Side-chain swaps in a minibinder against the ATP synthase epsilon chain

The target is the sodium ion specific ATP synthase epsilon chain from Acetobacterium: MAETFRLKIIAPTGVFFDDDIERVVIRGIEGELAILAEHTPLTTNVAIGTFNIIFADKKKKNGTLLGGIATINPRETIILTDAAEWPEEIDIKRAQEAKERALKRIHDDKFDTARARAALERAIARINSKENV

The starting design is a helical minibinder of 67 residues: SLEELIARDVRLYVEFINRQKKAPNSPEQKALRREVVELMNQAAAATSSPALRRQIRRLAERAEKRQ

Predicted complex (target, then binder):
Amino acid sequence: MAETFRLKIIAPTGVFFDDDIERVVIRGIEGELAILAEHTPLTTNVAIGTFNIIFADKKKKNGTLLGGIATINPRETIILTDAAEWPEEIDIKRAQEAKERALKRIHDDKFDTARARAALERAIARINSKENV
Amino acid sequence: SLEELIARDVRLYVEFINRQKKAPNSPEQKALRREVVELMNQAAAATSSPALRRQIRRLAERAEKRQ
Repeated sequence: MAETFRLKIIAPTGVFFDDDIERVVIRGIEGELAILAEHTPLTTNVAIGTFNIIFADKKKKNGTLLGGIATINPRETIILTDAAEWPEEIDIKRAQEAKERALKRIHDDKFDTARARAALERAIARINSKENV
Repeated sequence: SLEELIARDVRLYVEFINRQKKAPNSPEQKALRREVVELMNQAAAATSSPALRRQIRRLAERAEKRQ
């Protein structure tokens, strides 16, 4: 029997996820971070990207985390995120349009490049999450 | 330690989110929002990692703007 821990994903809009799981993979600053039960305590950055959950029964779920922090402990991990989304909630057409708009704005001196790049990262993460369903 | 301080702030943030659904505009909820924002900004100021500091500050900003 695989060991489990509690994962909570909390956004300003509410509790996005709260359940016992076997493993979650998130994006850190320097690459992917896999979290399992009995992980040593760690506080770390959550980059814009996908997340992947494996439950004890081996079912899987994936979605999008749009940045935040994770507080990791042996029996509990809490992710505070700017936003979290399931693939079913993502409108792929709007995400593709947002990507195109952001790409145009990155090359336009009338727009803040840092904000345009962040918008691009969000759009790409949403598209990638949708494609991994 | 700093990790223990952040863990306390994270739990308070969770409490804020849980109560937001019941009474989003009550004086008590507004006071909790201010407390969460203040404590998270303090944790960000104590954090030496620029990337982690930026994320904590962004989360505080999101909570501050939340209805």

The site lies mostly on the target's strands, where Ile10, Ile69, Thr71, Ile78 and Leu80 form a largely nonpolar surface. Around it are the stretch from Leu42 to Val46, Gly68, and loops carrying Pro12 and Asp82. The binder covers this surface with its first and third helices.

Every structure and outcome here is a computed prediction, and none has been tested in the laboratory. We compare each mutant with the template, meaning the best design so far, which at first is the starting design.

What happens with L59N, which puts a polar amide in the binder's third helix? The modelled interaction gets much weaker. Leu59 rests against the target's Gly68, Ile69, Leu80 and Thr81, whereas the mutant cannot be placed on the target with confidence. Asparagine is close to leucine in size, so the likely trouble is burying a polar group among nonpolar ones.

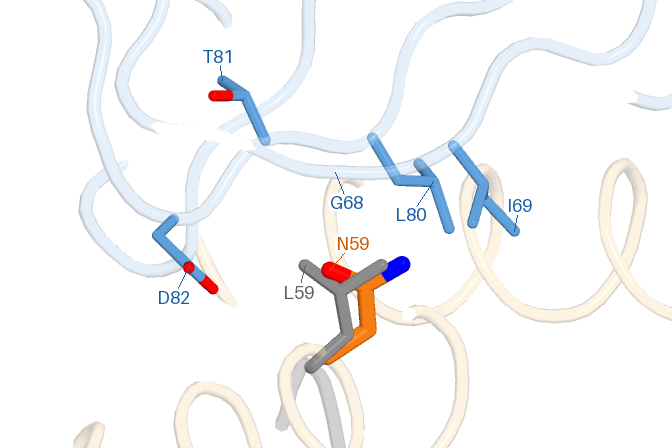
The L59N swap, with the old side chain in gray, the new one in orange, and target residues Gly68, Ile69, Leu80, Thr81 and Asp82 in blue. Throughout, dashed lines are the polar contacts of just the one model drawn; the description keeps to bonds found in a majority of the models.

How does a large aromatic side chain fare early in the first helix, with E3W? It brings a large predicted loss. Glu3 only grazes the target's Leu42 and Thr43, yet with tryptophan there is no reliable binding arrangement. Such light contacts do not explain so large an effect.

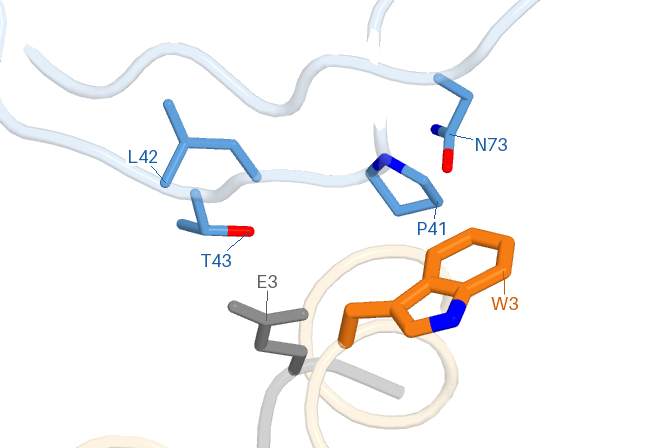
The E3W swap beside target Pro41, Leu42, Thr43 and Asn73.

Suppose we keep the charge there and shorten the side chain, with E3D? The ranking is essentially unchanged. Asp3 sits against the target's Leu42 and hydrogen bonds to both the backbone and the side chain of Thr43. These bonds may simply replace ones made with water, and the template keeps Glu3.

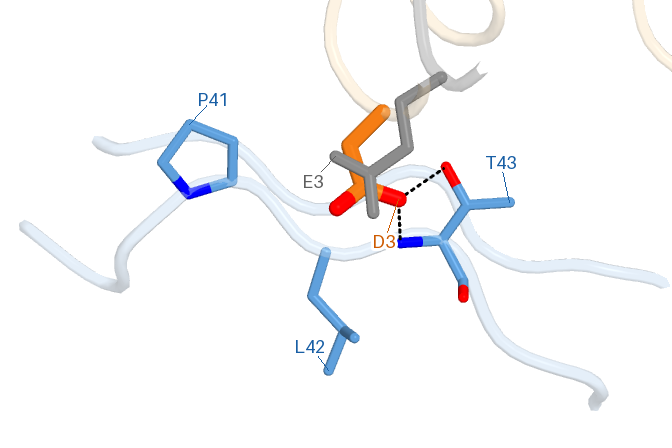
The E3D swap beside target Pro41, Leu42 and Thr43.

What about R62I, which trades a long, charged side chain in the third helix for a compact, nonpolar one? This mutant ranks higher and becomes the template. Arg62 lies against the target's Asp82, while Ile62 meets Pro12, and the binder's Arg66 gains a hydrogen bond to that proline's backbone. A proline ring is a good partner for a hydrocarbon side chain, which may help settle this end of the helix.

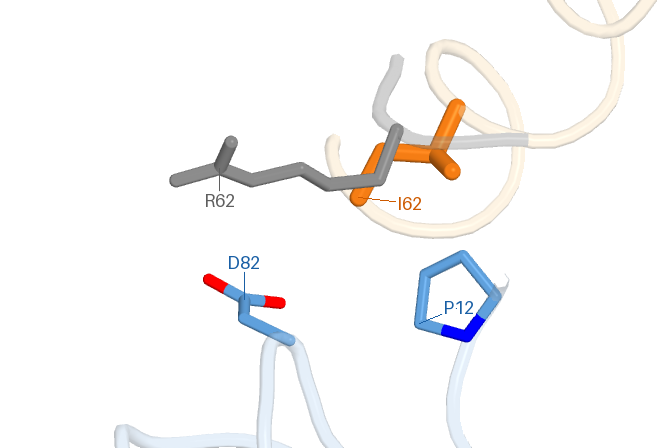
The R62I swap with target Pro12 and Asp82.

And if isoleucine replaces an aromatic residue in the first helix, as in Y13I? The predicted effect is strongly negative. Tyr13 covers the target's Ile10 and Leu80, and without it the binder's placement becomes uncertain. Isoleucine probably cannot span the surface that the ring does.

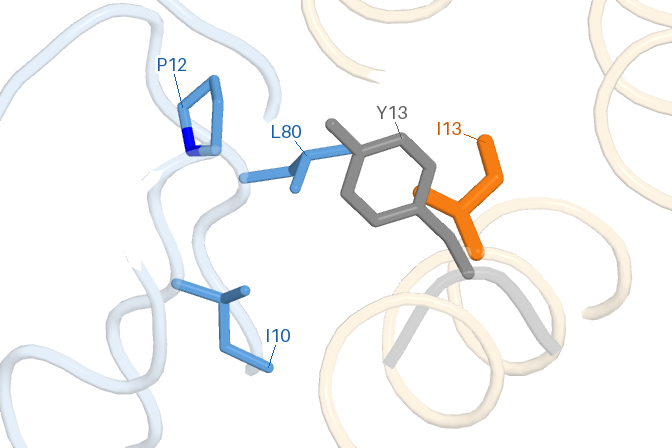
The Y13I swap with target Ile10, Pro12 and Leu80.

How does leucine do at the same position, in Y13L? It ranks lower than the template. The binder adopts a different pose, with Leu13 on the target's Ile69 instead of Ile10 and Leu80. Both replacements are nonpolar, so tyrosine's reach or flat shape seems to matter beyond hydrophobicity alone.

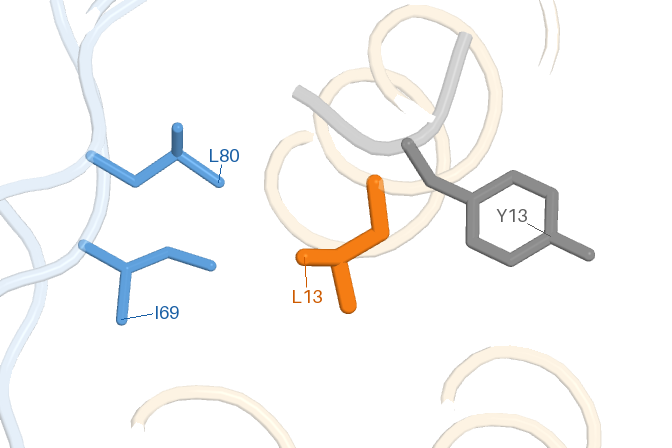
The Y13L swap with target Ile69 and Leu80.

What does a positive charge do one turn further along, with I17K? It is expected to hurt badly. Ile17 nestles among the target's Ile10, Pro12 and Gly14, while the lysine mutant yields no trustworthy complex. A charged group would presumably have to shed water here without finding an opposite charge in return.

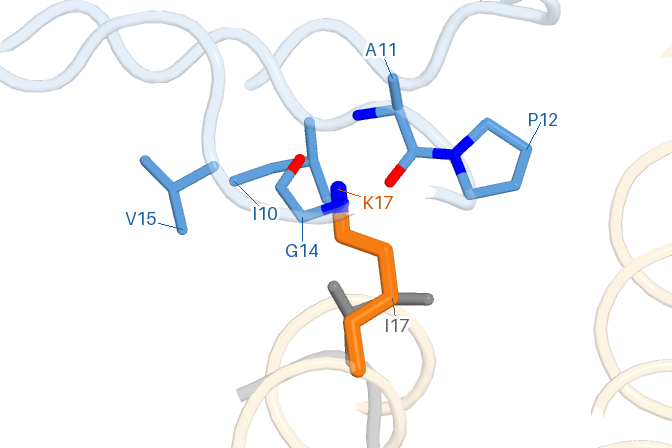
The I17K swap with target Ile10, Ala11, Pro12, Gly14 and Val15.

Back at binder position 3, what follows from the nonpolar swap E3L? The modelled interaction gets weaker. In this template Glu3 brushes the target's Pro41, Leu42 and Thr43, but Leu3 holds no lasting contact. The binder shifts, so that its Leu52 leaves target Thr43 and its Arg66 no longer rests on target Pro12. Taken with tryptophan and aspartate, this suggests a preference for an acidic, or at least polar, residue at this edge.

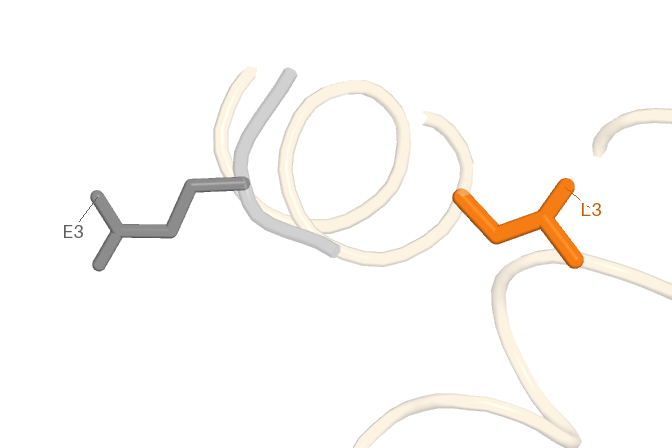
The E3L swap, showing the old and new binder side chains.

What if we trim a side chain in the first helix, with I6A? The mutant ranks far lower. Ile6 leans on the target's Thr43, and with alanine no dependable pose emerges. A lone methyl group probably leaves a gap, so even a residue with a modest footprint can matter.

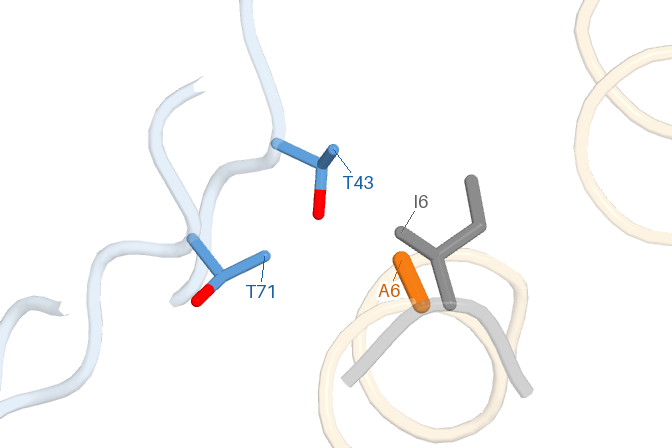
The I6A swap with target Thr43 and Thr71.

How does E3D fare now that the template carries Ile62? Again the predicted effect is neutral. Asp3 hydrogen bonds to the target's Thr43, which glutamate only skims. An added hydrogen bond need not improve a design, and Glu3 stays.

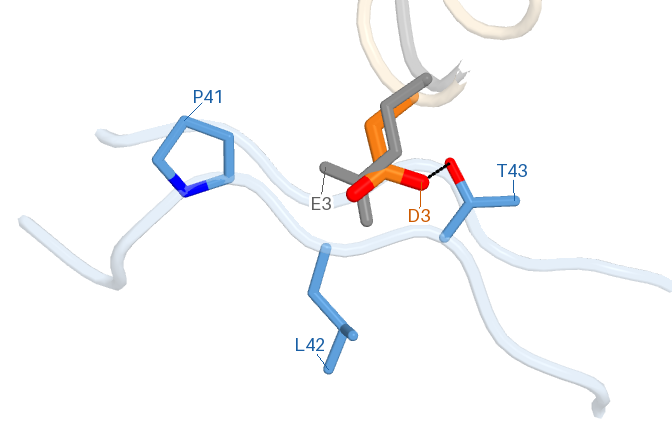
The E3D swap in the Ile62 template, with target Pro41, Leu42 and Thr43.

What comes of enlarging a nonpolar residue in the first helix, with V10F? The result is a predicted loss. Val10 fits against the target's Thr71, Ile78 and Leu80. Phe10 keeps these partners and reaches Ile69 too, while the binder's Arg11 gains a salt bridge to target Glu76. The contacts do not account for the loss, though the ring may crowd the interface.

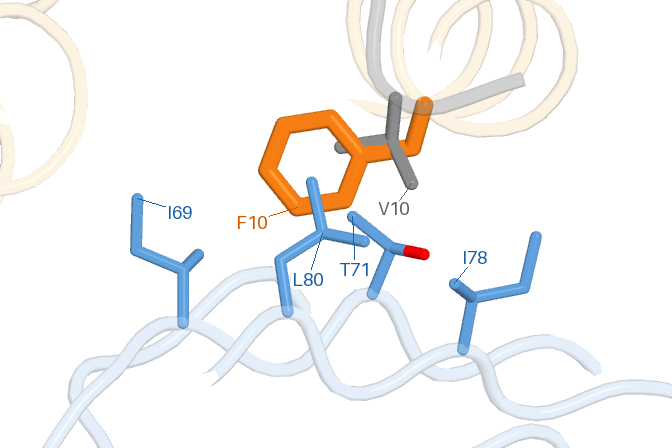
The V10F swap with target Ile69, Thr71, Ile78 and Leu80.

And a smaller step up in size, V10L? Here the modelled interaction gets far weaker. Valine's fit on the target's strands gives way to a complex too uncertain to interpret. Since leucine fares worse than the larger phenylalanine, volume cannot be the whole story, and valine's short, beta-branched shape may be what suits this spot.

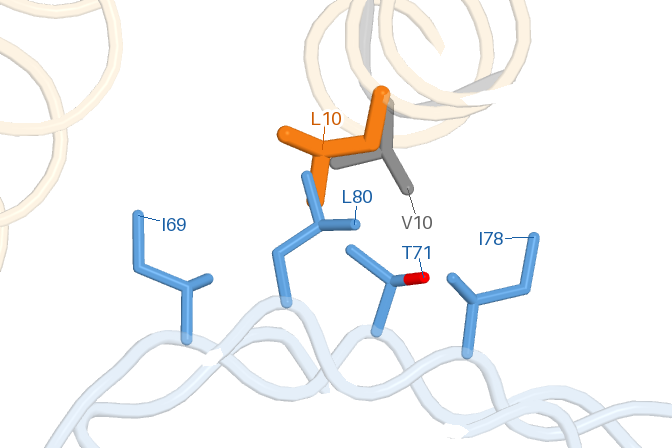
The V10L swap with target Ile69, Thr71, Ile78 and Leu80.

What does shortening an amide in the third helix do, as in Q55N? It brings a large predicted gain, and this mutant becomes the template. Gln55 simply lies against the target's Gly68. Asn55 keeps that contact and hydrogen bonds to the backbone of both Val46 and Gly68. The shorter side chain seems to hold its amide at a suitable distance, with less flexibility to lose on binding.

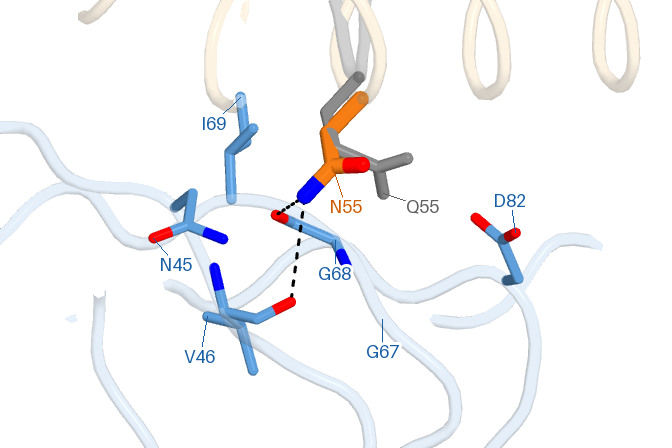
The Q55N swap with target Asn45, Val46, Gly67, Gly68, Ile69 and Asp82.

One turn earlier, what is the effect of moving a branch point, with L52I? The swap is expected to hurt. In this template Leu52 touches the target's Thr43, Thr44, Asn45 and Ile69, whereas Ile52 retains only Thr44 and Asn45. The two side chains have the same atoms, so the loss probably comes down to shape.

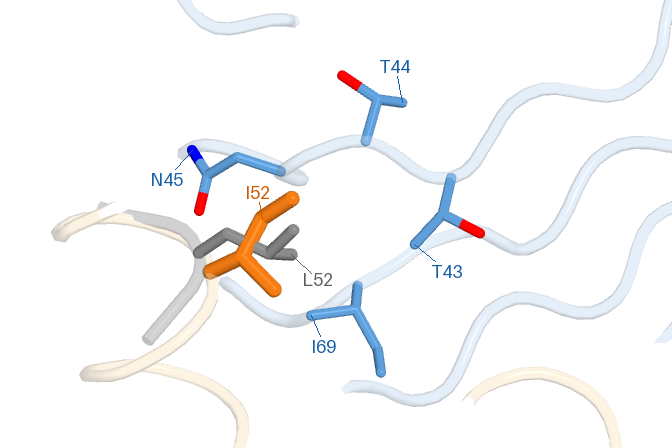
The L52I swap with target Thr43, Thr44, Asn45 and Ile69.

How about R66L, which removes a charge from the loop at the binder's C-terminus? The predicted effect is positive, and the swap joins the template. Leu66 stays against the target's Pro12 but gives up arginine's hydrogen bond to its backbone, and the binder's Tyr13 loses touch with target Ile10. Lost contacts do not explain a gain, although, as at position 62, a nonpolar neighbor may suit the proline better.

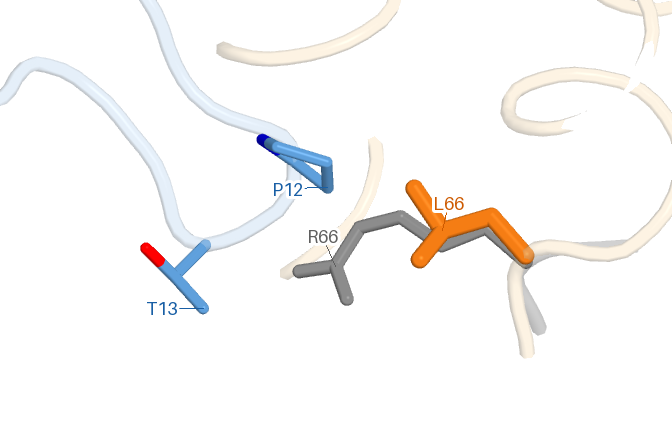
The R66L swap with target Pro12 and Thr13.

What happens with an aromatic ring at binder position 52, in L52Y? This mutant ranks much lower. Tyr52 meets the same target residues as leucine, Thr43, Thr44, Asn45 and Ile69. Nearby, the binder's Asn55 gains a hydrogen bond to target Asn45, while its Ala51 parts from target Ile29. These small changes hardly explain the drop, but together with L52I they suggest a space that matches leucine's shape.

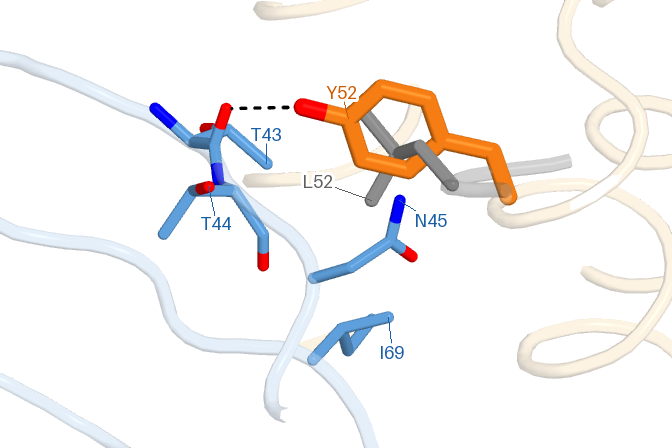
The L52Y swap with target Thr43, Thr44, Asn45 and Ile69.

The best design of the series carries R62I, Q55N and R66L, ranks far higher than the start, and has a confidently predicted interface: SLEELIARDVRLYVEFINRQKKAPNSPEQKALRREVVELMNQAAAATSSPALRRNIRRLAEIAEKLQ

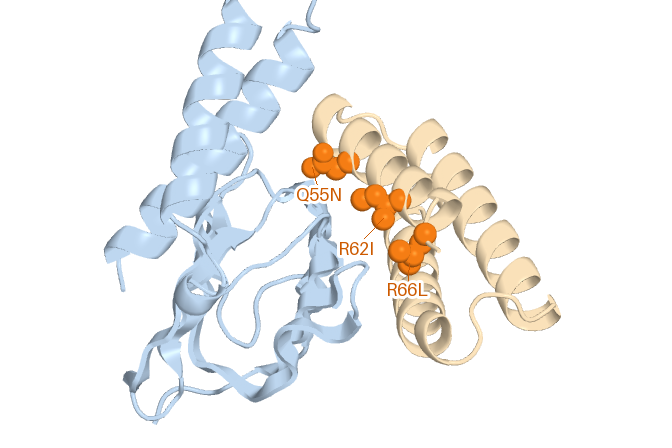
The whole final complex, with the target in pale blue, the binder in pale orange, and binder residues Asn55, Ile62 and Leu66 as orange spheres.

So what does this target want from a binder? The predictions favor a closely fitted, largely nonpolar face across its strands. On the binder's first helix, that means Ile6 against target Thr43, a compact Val10 against Thr71, Ile78 and Leu80, an aromatic Tyr13 over Leu80, and Ile17 beside Ile10, Pro12 and Gly14. On the third helix, it means leucine at positions 52 and 59, both reaching target Ile69.

Around that core, the predictions favor a short amide at binder position 55 to bond with the target's backbone, and nonpolar side chains at 62 and 66 beside target Pro12. The salt bridge from binder Arg58 to target Asp82 is present in both the starting and the best design, though no mutant tests it. Binder position 3 does about equally well with either acid. The changes to avoid, as modelled, are polar or charged groups at 17 and 59, bulky nonpolar residues at 3, trimming at 6, enlargement at 10, loss of the ring at 13, and a different shape at 52.